Engineer: A leucine on a greasy helix of the target sits among the binder's aromatic rings. That target is dihydroorotase from Flavobacteriales, possibly a single domain, and its partner is an 86-residue helical minibinder.

Target: MKNIFYVLLLLGFSMTISAQDQPKVGDELVIEKTSAQRYTYIKFPKLNILSKRGKVANYKSVYKNSVVIDEIVTKENEPTYVILKKKDGTKFFGYLAKVKANYAEAIHAGELSKVQS

Starting binder: SPFWAGLSRGEQELFLAMTLVMAKQANIAAQLLPSEEGRRLRRRMRRLVREVFRAARRSDDEPLIRSYLEMVAALARAKARIRANQ

Here is the predicted structure of the unmutated complex.
Amino acid sequence: MKNIFYVLLLLGFSMTISAQDQPKVGDELVIEKTSAQRYTYIKFPKLNILSKRGKVANYKSVYKNSVVIDEIVTKENEPTYVILKKKDGTKFFGYLAKVKANYAEAIHAGELSKVQS
Amino acid sequence: SPFWAGLSRGEQELFLAMTLVMAKQANIAAQLLPSEEGRRLRRRMRRLVREVFRAARRSDDEPLIRSYLEMVAALARAKARIRANQ
């Protein structure tokens, strides 16, 4: 029985999530082209809001844009969300400096991708 | 459980401490997974915690050991999935 105890301890302590696998402020991502008419997990303004601000009512301007993580928000028992800004310092749709995204879900859905280093 | 009963008090405390470490890692992993996968991982961790507290009343080791190994396997899969999103 004692051999099992030591094996379980070894296995348990081996199950850490590496810091390098967790998102960090400054990480670069790319907004992917969506096949849908909108993004679900990147929380861009709805098309009617863009129209009310005099903007073209589509999301083409954000396709393949490079963004960086400006802030990471983690609450207990909730998925992590991130605040994104454009890498080049410009604003989304000419006015929006930052946007919220549900990190894991946006990546899983193909709305965001990581830049491989 | 004969496994649990065979541990010294210090060894039982160490096993509990390690269970808490695994619970923290499960929460970190769940926050980095899609919501349903994260909820499943948290449920499995709660099951393991429950079996640790039941171990003194169990007549065999299997519920504790199986829950532990299933949790280790679930965390390993979660870690691999989180890494693949790199």

Analyst: That leucine is L8. All structures and binding effects here are computed predictions, and none is measured.

Engineer: The starting binder is the current lead. What happens with the mutations M18L and P34R?

Analyst: The modelled interaction gets much weaker. In the lead, M18 in helix 2 lies against target L9, G12 and F13, while loop residue P34 meets target H108. The candidate has no reliable pose, so neither new contacts nor the responsible mutation can be identified.

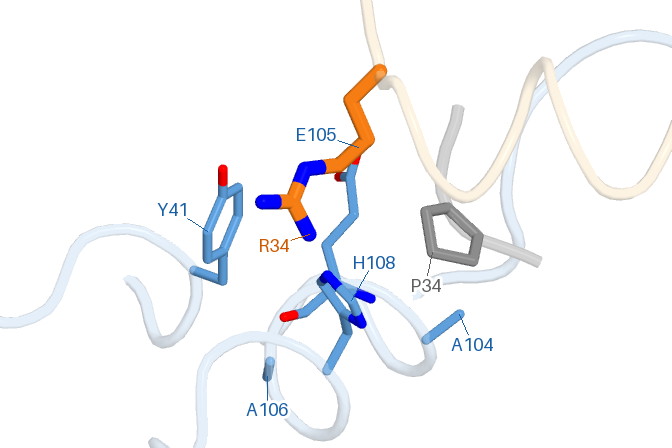
P34R overlaid on the earlier pose near target E105 and H108, with the old side chain gray, the new orange and target residues blue. Throughout, dashed lines are the polar contacts of just the one model drawn; the discussion ignores those that don't recur across predictions.

Engineer: What about Q86R, at the binder's tail?

Analyst: Predicted binding is about the same. Glutamine hydrogen-bonds to target D21 and, through its backbone, Q116. Arginine only grazes target K114 and Q116, suggesting those bonds are dispensable.

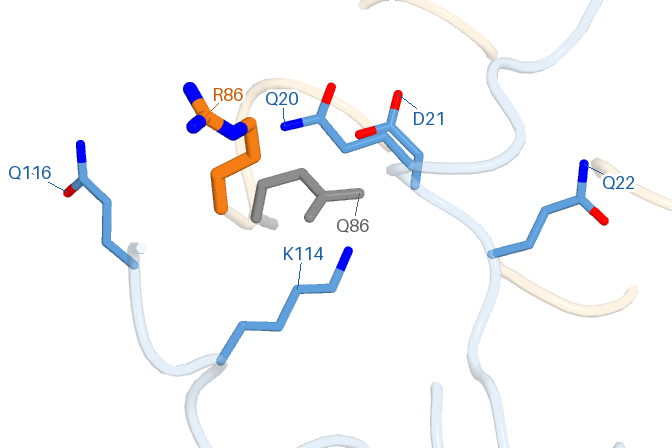
Q86R beside target D21, K114 and Q116.

Engineer: And Q25M with P34L?

Analyst: This pair greatly weakens the modelled interaction. Q25 in helix 2 rests on target T16 and hydrogen-bonds to the I17 backbone, which methionine's side chain cannot reproduce. Replacing proline beside target H108 might also loosen the loop, but the candidate's placement is too uncertain to tell.

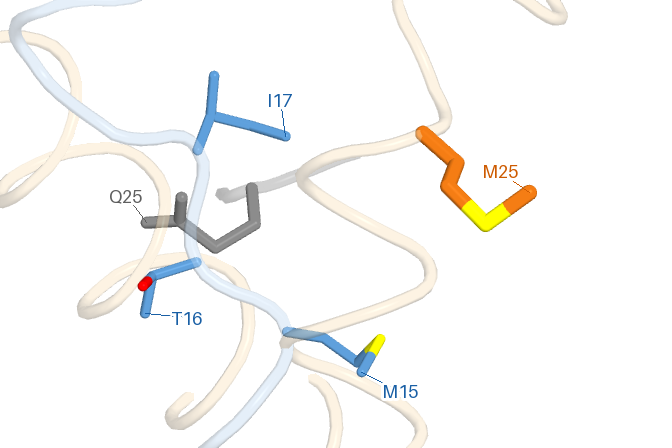
Q25M overlaid on the earlier pose near target M15, T16 and I17.

Engineer: How do I28N and Q86W fare?

Analyst: The modelled interaction is far weaker, with no dependable pose. I28 in helix 2 contacts target I17 and Q22, so asparagine may sacrifice hydrophobic packing. Tryptophan also replaces the glutamine bonded to target D21, and the effects cannot be separated.

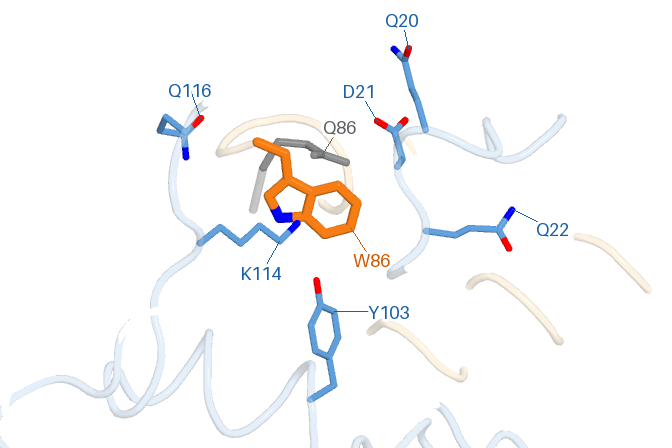
Q86W overlaid on the earlier pose near target D21, K114 and Q116.

Engineer: What do G6E and I65M do?

Analyst: Predicted binding weakens sharply. In helix 1, position 6 trades a backbone hydrogen bond to target K2 for packing against M1. In helix 4, position 65 goes from brushing target L8 to resting on I4, which binder F3 stops contacting. That rearrangement may be the cost.

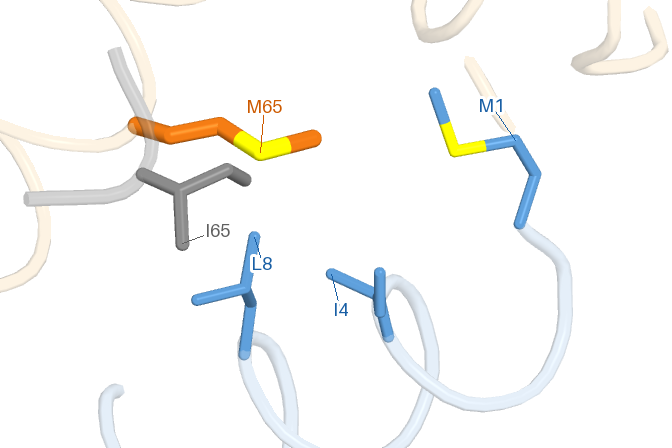
I65M beside target M1, I4 and L8.

Engineer: And L33I plus L75F?

Analyst: The modelled interaction becomes much weaker. Originally, loop residue L33 skims target A104 and L75 in helix 4 meets target M15. Different branching or a bulkier ring might fit poorly, but there is no trustworthy pose to check.

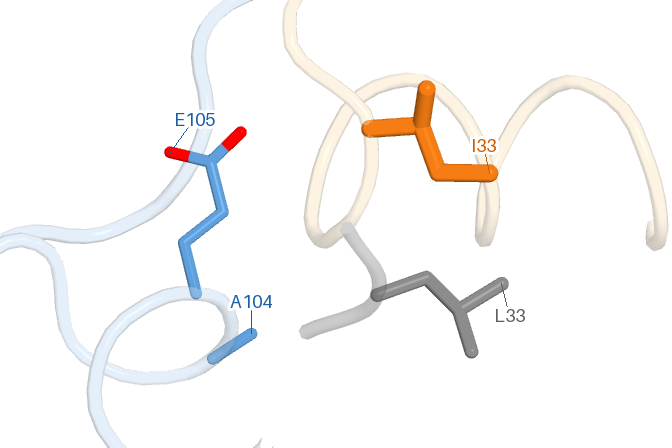
L33I overlaid on the earlier pose near target A104 and E105.

Engineer: What about I82R alone?

Analyst: It leaves the modelled interaction far weaker. I82 in helix 4 only lightly contacts target D21 and K114, and the candidate cannot be placed reliably. Such faint contacts don't explain so large a loss.

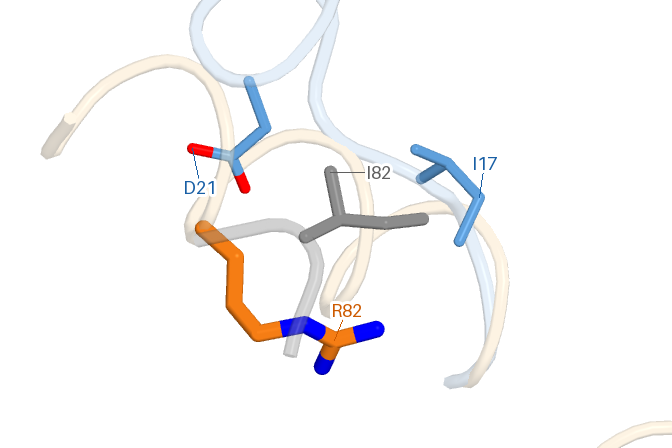
I82R overlaid on the earlier pose near target I17 and D21.

Engineer: How does Y68W compare?

Analyst: Predicted strength holds steady. This helix 4 tyrosine hydrogen-bonds to the backbones of target L8 and G12. Tryptophan loses the G12 bond but keeps the bond and packing at L8, which binder L69 now also presses against. Either aromatic donor seems to serve.

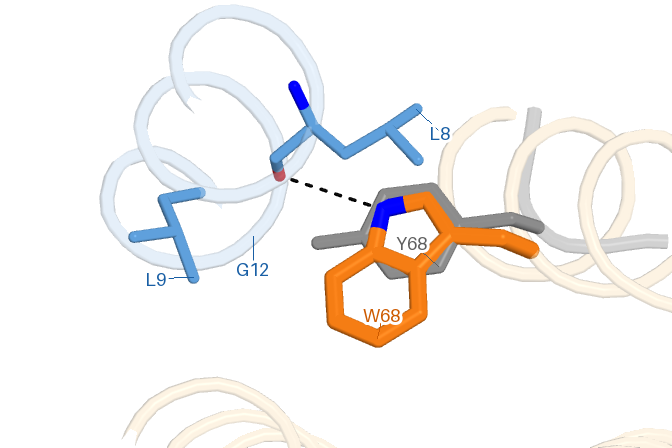
Y68W beside target L8, L9 and G12.

Engineer: And E11V with R81L?

Analyst: The modelled interaction hardly changes. Position 11 in helix 2 gives up target F5 and a salt bridge to K2, meeting Y6 instead. Position 81 in helix 4 loses target H108. Other packing shifts, and gains such as binder W4 on target F5 may compensate.

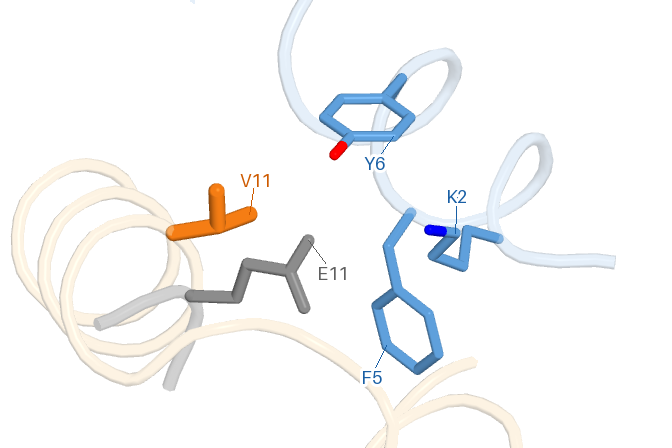
E11V beside target K2, F5 and Y6.

Engineer: What follows from M22S and Q31G, both in helix 2?

Analyst: The modelled interaction gets weaker. Serine loses methionine's contact with target G12. Glycine retains backbone bonding to target T80 but loses the packing against T74. Smaller side chains probably cover less surface, though neither mutation is isolated.

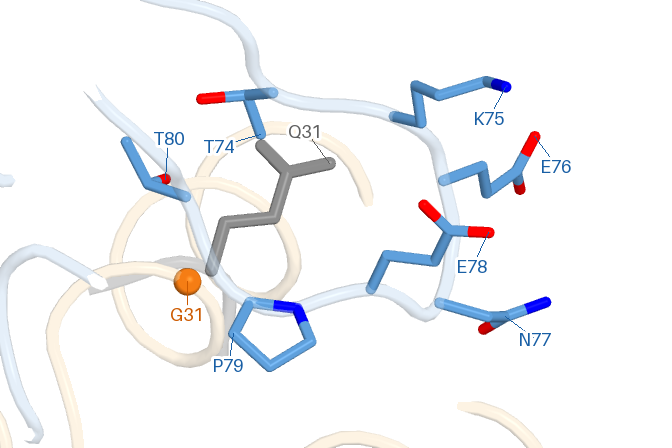
Q31G beside the target loop from T74 to T80.

Engineer: What about I82L?

Analyst: Predicted binding stays level, and the starting binder remains the current lead. Where isoleucine made glancing contacts, leucine reaches target I17 and forms a backbone hydrogen bond to K114. Given arginine's result, this position appears to prefer a moderately sized hydrophobic residue.

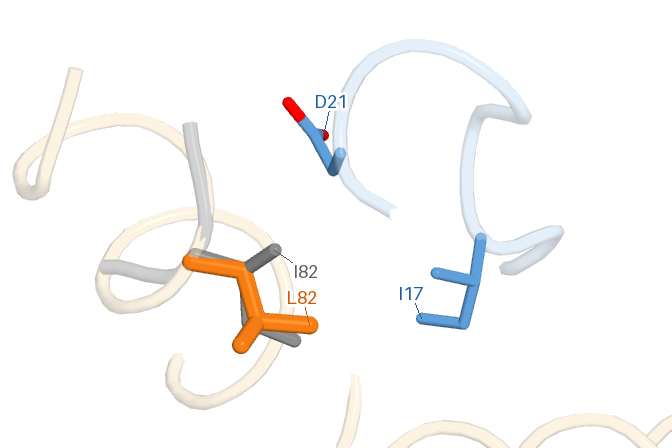
I82L beside target I17 and D21.

Engineer: And V21N, in helix 2?

Analyst: The modelled interaction gets stronger, making this candidate the current lead. Valine grazes target F13, whereas asparagine grazes T16. Binder E11 and N85 lose packing against target K2 and I107, respectively, so the contacts don't account for the gain.

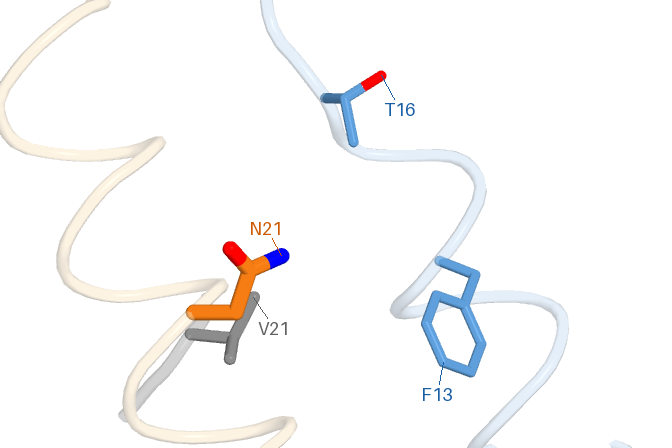
V21N beside target F13 and T16.

Engineer: How about adding S1P and A23G?

Analyst: There is no real change in predicted binding, so neither is kept. At the binder's tip, proline brushes target M1 where serine had no lasting contact. Position 23 in helix 2 has no stable target partner either way.

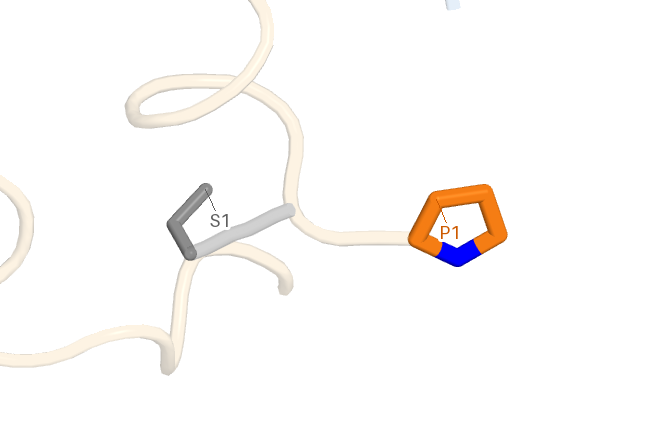
S1P with the old binder overlaid on the new pose and no target residue close enough to draw.

Engineer: What happens with N27E and L69F?

Analyst: Together they strengthen the modelled interaction, and both join V21N in the current lead. Position 27 in helix 2, previously unengaged, now lies against target E76 and hydrogen-bonds to the N77 backbone. In helix 4, phenylalanine packs against target L8 and L11, which leucine only skimmed. Either gain could outweigh the lost salt bridge between binder E11 and target K2.

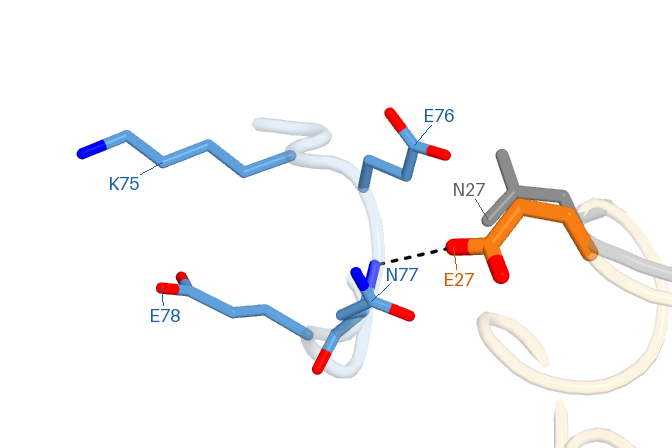
N27E beside target K75, E76, N77 and E78.

Engineer: And S35R with I65F?

Analyst: The modelled interaction gets stronger, and the current lead takes both. In helix 3, arginine loses serine's side-chain bond to target E105 but keeps the backbone one, adding a salt bridge to E78 and packing against P79. F65 settles onto target I4 and L8, which isoleucine scarcely reached, and binder E11 regains its salt bridge. Charge pairing and hydrophobic burial may both contribute.

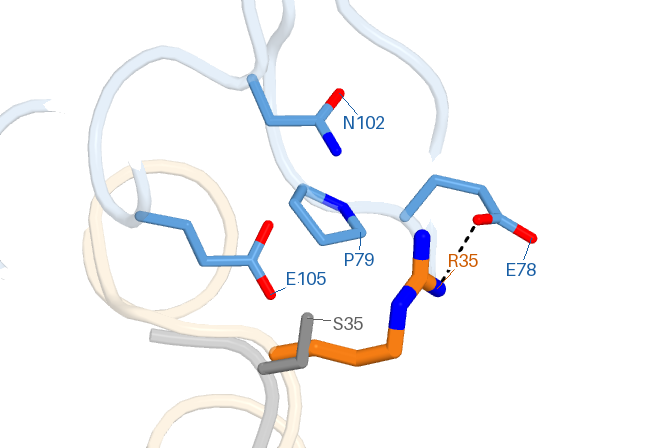
S35R beside target E78, P79 and E105.

Engineer: What does E11D do?

Analyst: Predicted binding is essentially unchanged, so E11 stays. The shorter aspartate loses packing against target K2 but preserves that salt bridge and the F5 contact, which apparently suffices.

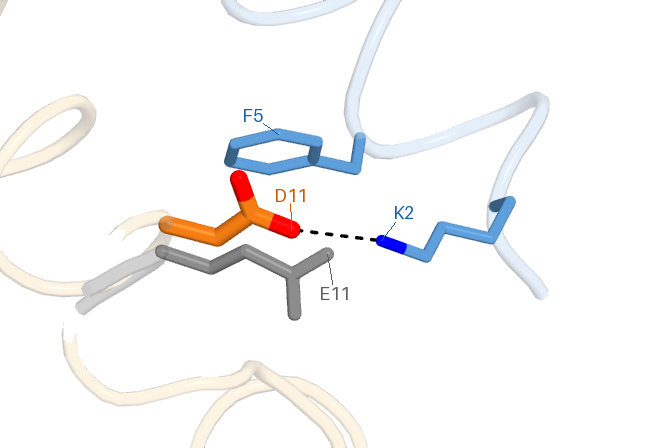
E11D beside target K2 and F5.

Engineer: Which design comes out best?

Analyst: The one carrying V21N, N27E, S35R, I65F and L69F. Its modelled interaction is far stronger than the starting binder's, and its interface is confidently predicted.

Final binder: SPFWAGLSRGEQELFLAMTLNMAKQAEIAAQLLPREEGRRLRRRMRRLVREVFRAARRSDDEPLFRSYFEMVAALARAKARIRANQ

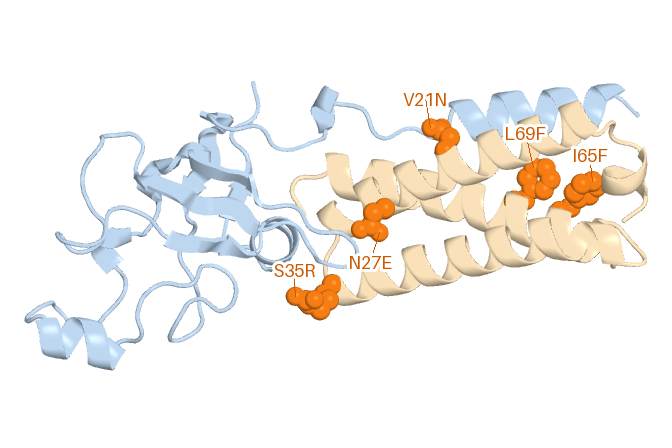
The final complex, with the target pale blue, the binder pale orange and side chains that differ from the start as orange spheres.

Engineer: So what does this target want from a binder?

Analyst: The predictions favor hydrophobic cover for the target's I4 to F13 stretch, supplied by binder F3, F15, M18, F65 and F69, with an aromatic hydrogen-bond donor at 68. Around target I17, they favor keeping binder Q25 for backbone bonding and I28 for packing. The target's T74 to T80 loop suits polar partners: binder E27 and Q31 for hydrogen bonds, and positively charged R35 opposite target E78. They also favor asparagine at binder position 21 and isoleucine or leucine at 82, while 11 and 86 tolerate some substitution.

They disfavor arginine at binder position 82. On the less certain evidence of paired mutations, they also argue against replacing binder P34, shrinking M22 and Q31, or disturbing G6, M18, Q25, I28 and L75.